# Reshaping a minibinder for an Hpt domain-containing protein

The target is an Hpt domain-containing protein from Kordiimonadales.

Target sequence: MMTDVPTFDPDPFERIKADVGEETARVLMASFRAEVEDALEALFAHHDGGNWALLDVESHALKSTARTFGALALGEAAERVEKEAEAGGVSEEAMAMLRETIIATLEATT

Starting binder: SREETLRKARAILALIDMYVDRAERAIRLGERIIREAAEDGDADMEEVERRLRATGEALGRYIGKTEKLIRILEEILS

This is the structural model for those sequences.
Amino acid sequence: MMTDVPTFDPDPFERIKADVGEETARVLMASFRAEVEDALEALFAHHDGGNWALLDVESHALKSTARTFGALALGEAAERVEKEAEAGGVSEEAMAMLRETIIATLEATT
Amino acid sequence: SREETLRKARAILALIDMYVDRAERAIRLGERIIREAAEDGDADMEEVERRLRATGEALGRYIGKTEKLIRILEEILS
């Protein structure tokens, strides 16, 4: 079990908040949460359809957003999906980890 | 302050840049799908169309995020 990466590191988002202010930061966090929720539907549909190329594009996107906002575990899970998609197929195990991590990330950002 | 405004704008531009990069990746994927279909006389056009629609939907989401961020940038500069 890989558990040494925290679900959320507050430092990246605290820096965003310091730069853009509290009100804008709340809007950005809501947008982040919506993006994470959308990923649960979109990425799994791509996996079910065997659309590895689009899964690659969108998991790369999710990885980047996750790391920008400090969702480190989600970034790791998205990176695994990205790498497996680049190799031509994403395992059920990687998708299960992604689902579990999305849920944890949404719980941590309530 | 002038310094605070510039700092906010730079932060928002960095986020915009991130979504523009994703949109570019989605466009390049769409171009590849079209090219490969044109080169393959036996291409399954129902599948090609399905993949192009999915790619367009992803592109639309990235453009939507960019538009939201542009409105935030405009508000900072107003």

Every structure and every change in binding here is computed, not measured.

## Along the binder's first helix

The binder's Met18 rests against the target's Ser64. Does leucine in place of Met18 sacrifice binding strength?

Prediction: No, strength is about the same. Leucine only grazes the target's Thr68, so the original contact probably contributes little. The starting design remains the current lead.

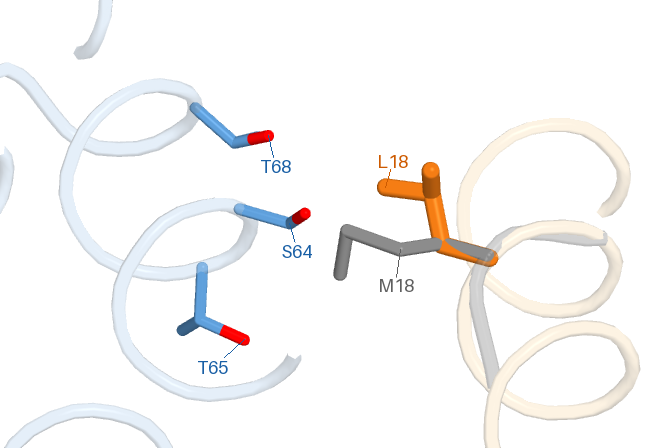
Leucine in place of Met18 near Ser64, Thr65 and Thr68, with the old side chain gray, the new one orange and target residues blue. Each close-up shows one of several predicted models, with close polar atoms joined by dashes; the text counts only contacts that most of the models share.

The binder's Ile12 sits against the target's Val20. Would valine in place of Ile12 tighten or loosen the grip?

Prediction: Loosen it greatly. Valine makes no lasting contact with the target. It is one carbon smaller, and apparently that carbon is needed to reach this hydrophobic patch.

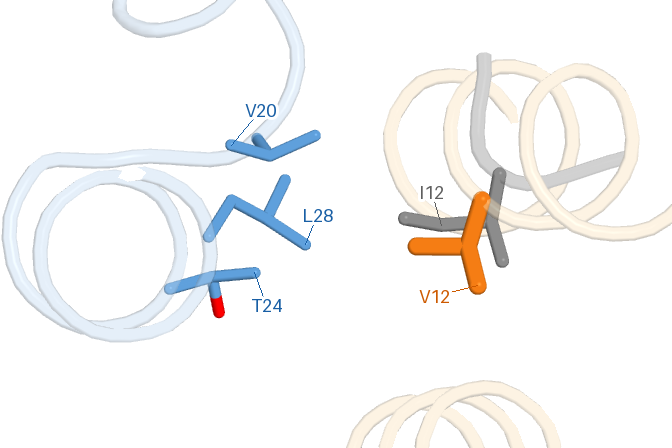
Valine in place of Ile12, with the target's Val20, Thr24 and Leu28.

Next door, the binder's Ala11 touches the target's Asp19. Should a mutant with leucine in place of Ala11 bind worse than the current lead?

Prediction: Yes, worse. Leucine reaches the target's Ile16 and Val20, and the binder's Ile12 picks up Leu28, but its Met18 leaves Ser64. The added bulk may shift how the helix sits, outweighing the new contacts.

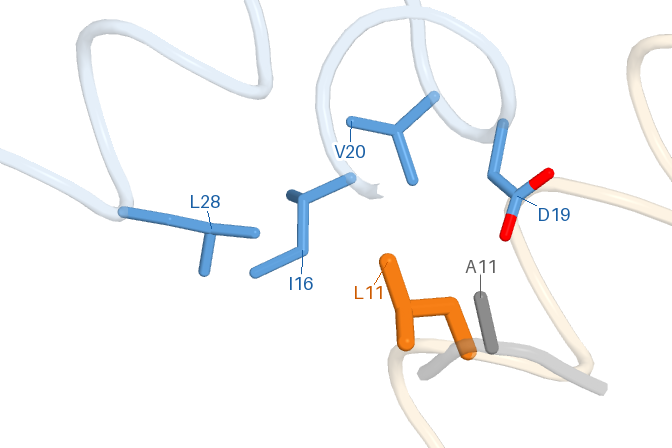
Leucine in place of Ala11, with the target's Ile16, Asp19, Val20 and Leu28.

## Along the second helix

The binder's Ile72 only brushes the target's Thr24, Val27 and Leu28. Does threonine in place of Ile72 cost binding strength?

Prediction: Yes, a great deal. Threonine keeps just a faint touch on Thr24. Such light contacts hardly explain the loss, though a smaller, polar side chain could weaken the hydrophobic packing between the binder's own helices.

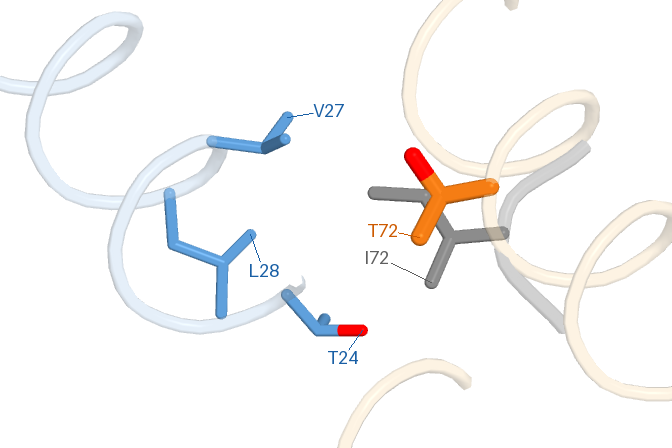
Threonine in place of Ile72, with the target's Thr24, Val27 and Leu28.

The binder's Gly64 has no stable contact with the target. Would arginine in place of Gly64 strengthen or weaken the hold?

Prediction: Strengthen it, and this mutant becomes the current lead. Arginine makes no stable contact either, so the cause is probably indirect. It favors a helix much more than flexible glycine does, and its positive charge may suit this acidic target.

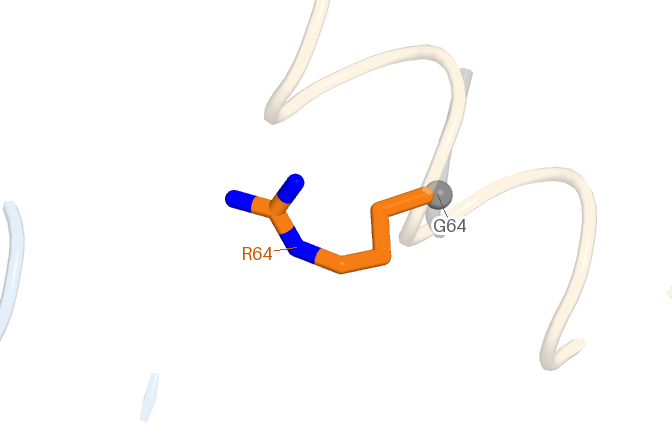
Arginine in place of Gly64, with no target residue close enough to be drawn.

The binder's Arg61 forms a salt bridge with the target's Glu58. Should glutamine in place of Arg61 make a poorer binder than the current lead?

Prediction: Yes, far poorer. The mutant cannot be placed on the target with confidence. Glutamine can form hydrogen bonds, but it is shorter and neutral, which suggests that polarity alone is not enough here.

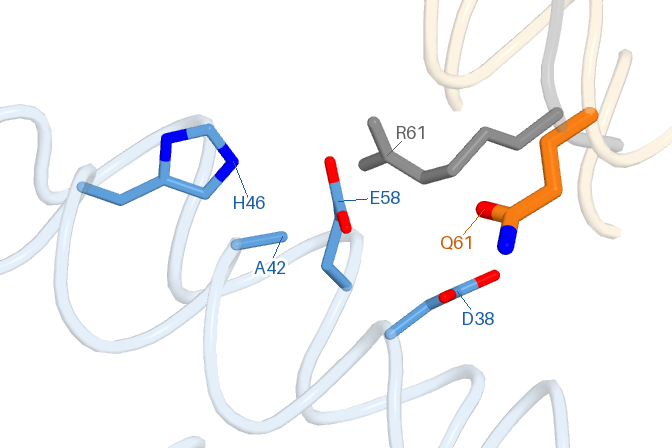
Glutamine in place of Arg61, with the target's Asp38, Ala42, His46 and Glu58.

## Around the target's Val57, Glu58 and Val20

On the first helix, the binder's Leu29 nestles against the target's Ala53, Leu54 and Val57. Does valine in place of Leu29 give up binding strength?

Prediction: Yes, much of it. Valine holds on to Ala53 alone. The binder's Arg25 now leans on the target's Val57, while its Met18 loses Ser64. Valine seems too short to cover the patch, and it is also less suited to a helix.

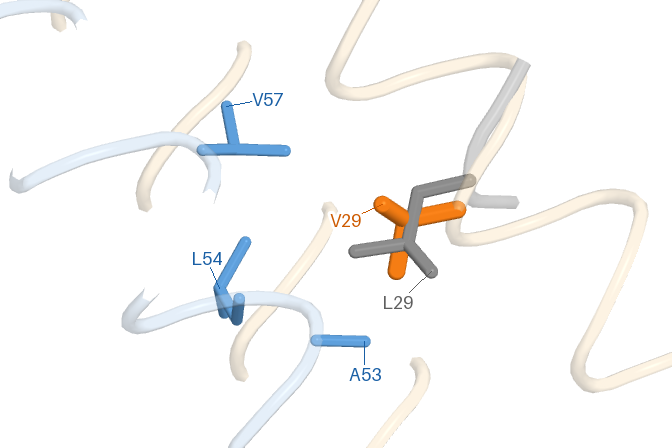
Valine in place of Leu29, with the target's Ala53, Leu54 and Val57.

Back at the target's Val20, the binder's Ile12 supplies a hydrophobic contact. Would tyrosine in place of Ile12 tighten or loosen the grip?

Prediction: Loosen it sharply. Tyrosine merely skims the target's Val27. Distant contacts go too: the binder's Tyr19 and Ala58 stop packing against Glu35 and Glu58, respectively, and its Arg51 loses a hydrogen bond to the target's Gly50 backbone. With both smaller and larger replacements faring badly, the site appears to need a close fit.

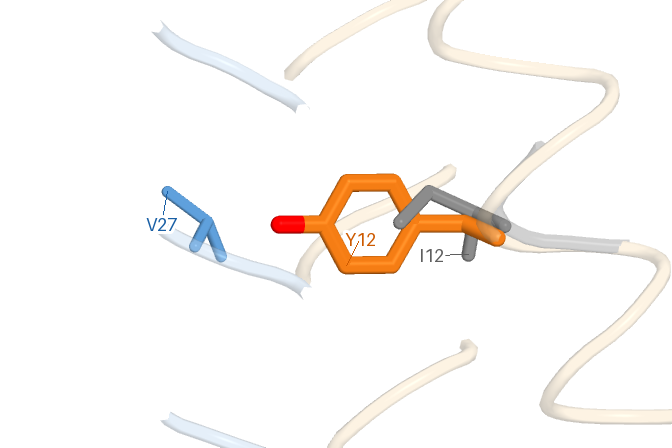
Tyrosine in place of Ile12 near the target's Val27, with the old binder laid onto the new pose.

The current lead pairs its Arg61 with the target's Glu58. Should we expect weaker binding with phenylalanine in place of Arg61?

Prediction: Yes, far weaker. No reliable bound arrangement emerges. A nonpolar ring offers neither charge nor a hydrogen bond donor to the glutamate, so bulk seems a poor substitute.

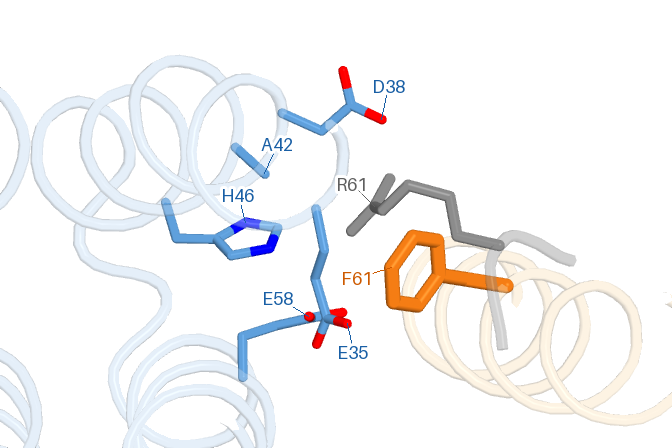
Phenylalanine in place of Arg61, with the target's Glu35, Asp38, Ala42, His46 and Glu58.

The binder's Arg25 lies against the target's His60. Does glutamate in place of Arg25 sacrifice strength?

Prediction: Yes, strength drops. Glutamate makes only glancing contact with the target's Val57 and His60. The binder's Met18 gains Thr65, but its Leu29 loses Val57. Shorter reach and a negative charge facing an acidic target may both contribute.

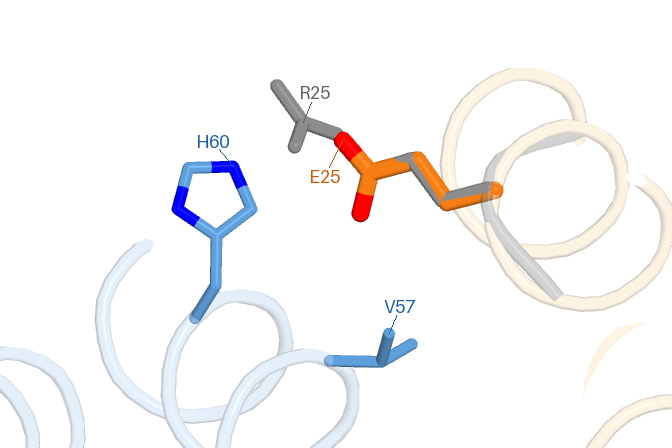
Glutamate in place of Arg25, with the target's Val57 and His60.

Consider again the salt bridge from the binder's Arg61 to the target's Glu58. Would valine in place of Arg61 firm up or relax the hold?

Prediction: Relax it considerably, leaving the binder's position uncertain. Valine cannot form the bridge, and its branching close to the backbone may also unsettle the helix.

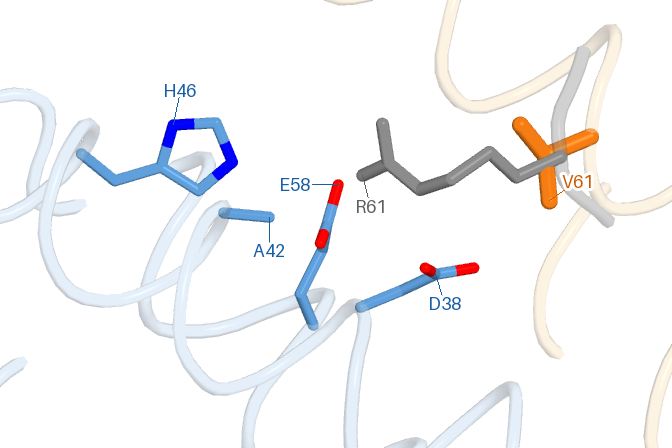
Valine in place of Arg61, with the target's Asp38, Ala42, His46 and Glu58.

The binder's Leu29 covers the target's Ala53, Leu54 and Val57. Should methionine in place of Leu29 bind worse than the current lead?

Prediction: Yes, much worse, with no dependable placement on the target. Methionine is hydrophobic and similar in size, but unbranched and more flexible. Together with valine, it suggests that leucine's particular shape matters.

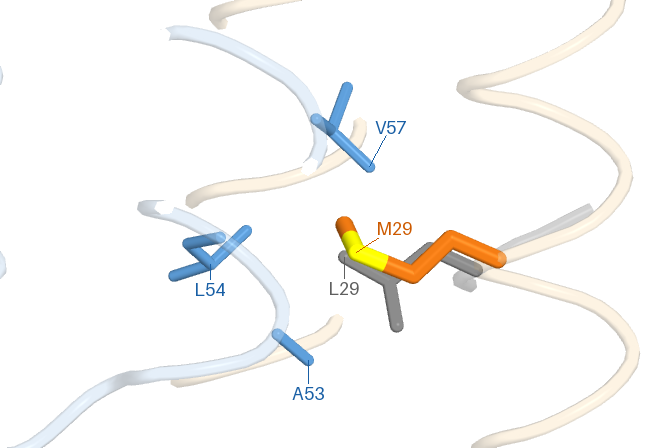
Methionine in place of Leu29, with the target's Ala53, Leu54 and Val57.

## Near the target's Glu35

In the current lead, the binder's Lys65 hydrogen bonds to the side chain and backbone of the target's Ser31 and forms a salt bridge with Glu35. Does glutamine in place of Lys65 cost binding strength?

Prediction: No, strength improves, and this mutant, which retains Arg64, becomes the current lead. Glutamine only brushes Glu35. The binder's Ala11 settles against Asp19 and its Met18 against Thr65, while its Arg51 loses the bond to the target's Gly50 backbone. The contacts do not clearly explain the gain. Perhaps lysine is redundant, since the binder's Tyr19 and Arg22 already engage Glu35.

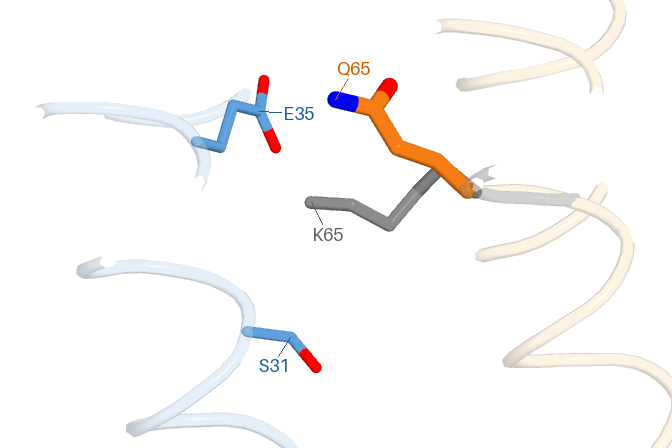
Glutamine in place of Lys65, with the target's Ser31 and Glu35.

One helical turn away, the binder's Arg61 still bridges to the target's Glu58. Would tyrosine in place of Arg61 tighten or loosen the grip?

Prediction: Loosen it greatly. The modelled complex is too uncertain to read contacts from. Tyrosine adds a hydroxyl to phenylalanine's ring, but that apparently cannot stand in for a flexible, positively charged side chain.

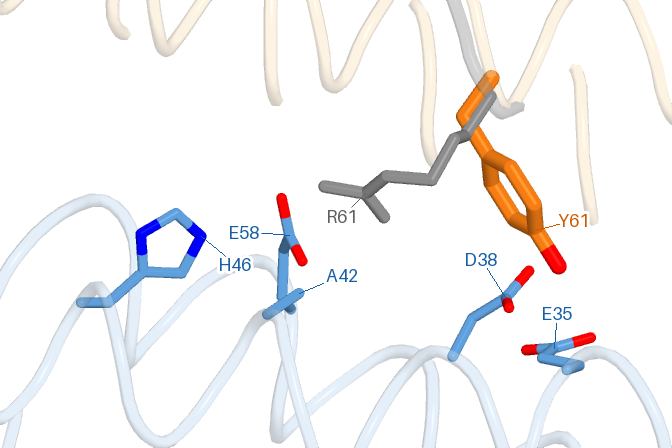
Tyrosine in place of Arg61, with the target's Glu35, Asp38, Ala42, His46 and Glu58.

## Facing the target's Leu28 and Val20

The binder's Leu15 meets the target's Leu28. Should tyrosine in place of Leu15 bind less well than the current lead?

Prediction: Yes, less well. Tyrosine keeps Leu28 and also reaches the target's Thr68, so lost contacts are not the explanation. Its rigid ring or polar tip may fit this spot poorly.

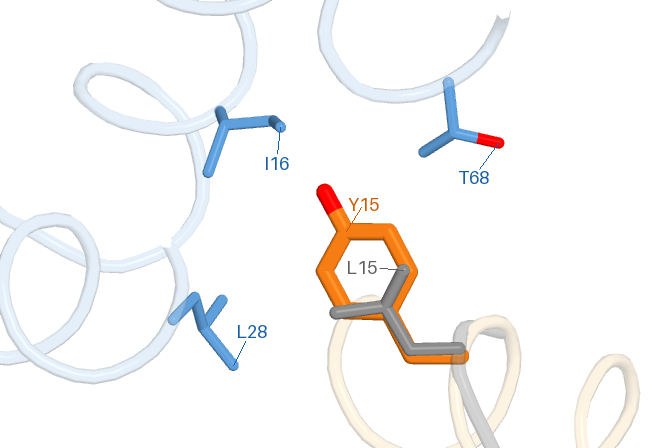
Tyrosine in place of Leu15, with the target's Ile16, Leu28 and Thr68.

The binder's Lys8 lies across the target's Val20. Does arginine in place of Lys8 give up strength?

Prediction: No, strength is roughly preserved. Arginine keeps the packing and adds a hydrogen bond to Val20's backbone. That bond may be worth little because it competes with water, and the current lead keeps lysine.

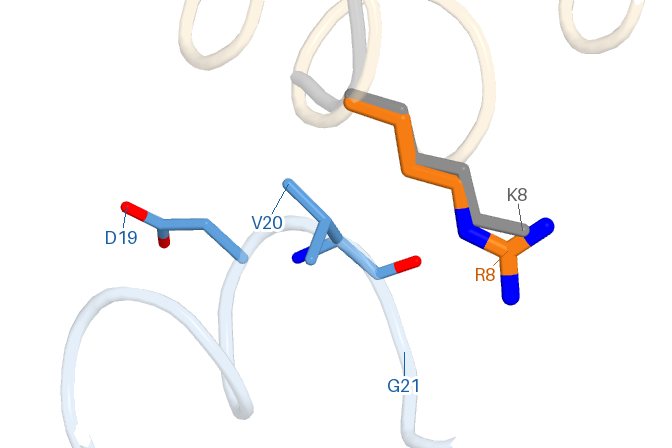
Arginine in place of Lys8, with the target's Asp19, Val20 and Gly21.

## Facing the target's Glu58

The binder's Arg61 provides the salt bridge to the target's Glu58. Would alanine in place of Arg61 strengthen or weaken the hold?

Prediction: Weaken it, though less than the other replacements here. Alanine has no lasting target contact. The binder's Tyr62 also lets go of Glu58, and its Tyr19 stops packing against Glu35. Losing the bridge probably hurts all these mutants, with small, helix-friendly alanine perhaps adding the least disruption.

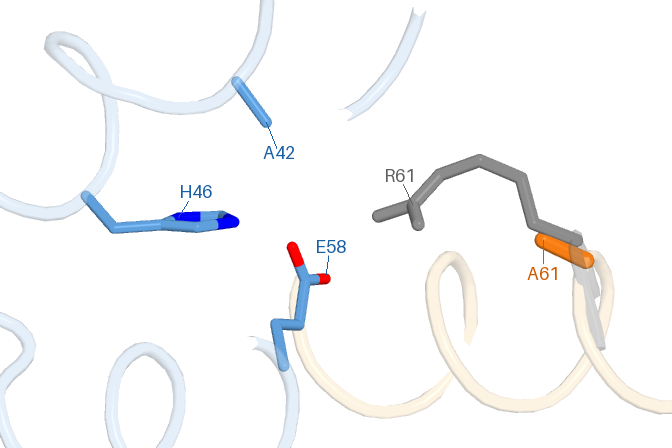
Alanine in place of Arg61, with the target's Ala42, His46 and Glu58.

The binder's Tyr62 hydrogen bonds to the target's Glu58 and rests against both Glu58 and Ala61. Should serine in place of Tyr62 bind worse than the current lead?

Prediction: Yes, far worse. Serine has a hydroxyl too, but makes no stable target contact. The binder's Arg25 gains salt bridges to Asp56 and Glu82, and its Ala54 meets Leu54. Meanwhile, its Tyr19 and Ala58 lose their packing, and its Arg22 loses a hydrogen bond to the target's Ala61 backbone. The ring probably both fills space and positions the hydroxyl.

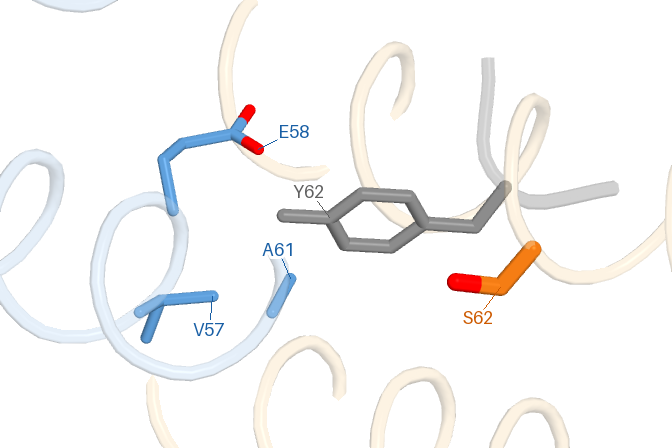
Serine in place of Tyr62, with the target's Val57, Glu58 and Ala61.

## The whole interface

The best design carries arginine in place of Gly64 and glutamine in place of Lys65. It is predicted to bind far better than the starting binder, with a confidently modelled interface.

Final binder: SREETLRKARAILALIDMYVDRAERAIRLGERIIREAAEDGDADMEEVERRLRATGEALGRYIRQTEKLIRILEEILS

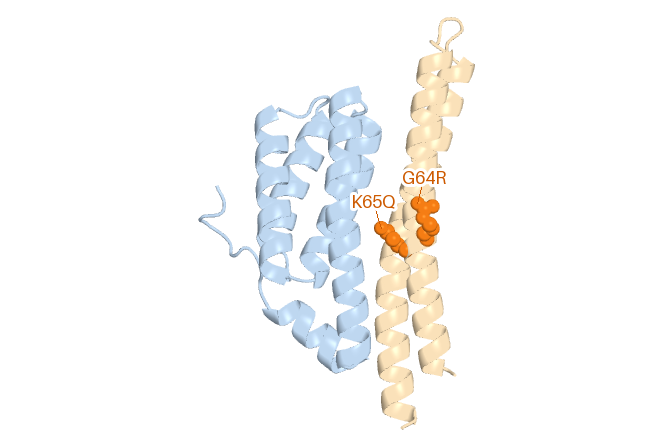
The final complex, with the target pale blue, the binder pale orange and the side chains that differ from the start as orange spheres.

The predictions favor closely fitting aliphatic side chains along the binder's first helix: Ile12 against the target's Val20, Leu15 against Leu28, and Leu29 against Ala53, Leu54 and Val57. They also favor keeping the binder's Ala11 small and its Ile72 hydrophobic, while tolerating conservative replacements at Lys8 and Met18.

In the polar region, they favor a charged Arg61 and an aromatic Tyr62 from the binder, both engaging the target's Glu58, and a long Arg25 against His60. The binder's Tyr19 and Arg22 bond to the target's Glu35, although neither is tested by replacement. At binder positions 64 and 65, arginine and glutamine are preferred despite little direct contact.

The changes to avoid, by these predictions, are removing the Arg61 salt bridge, trimming Tyr62, making position 25 acidic, and shrinking or reshaping the fitted hydrophobic residues, even when a bulkier side chain reaches more of the target.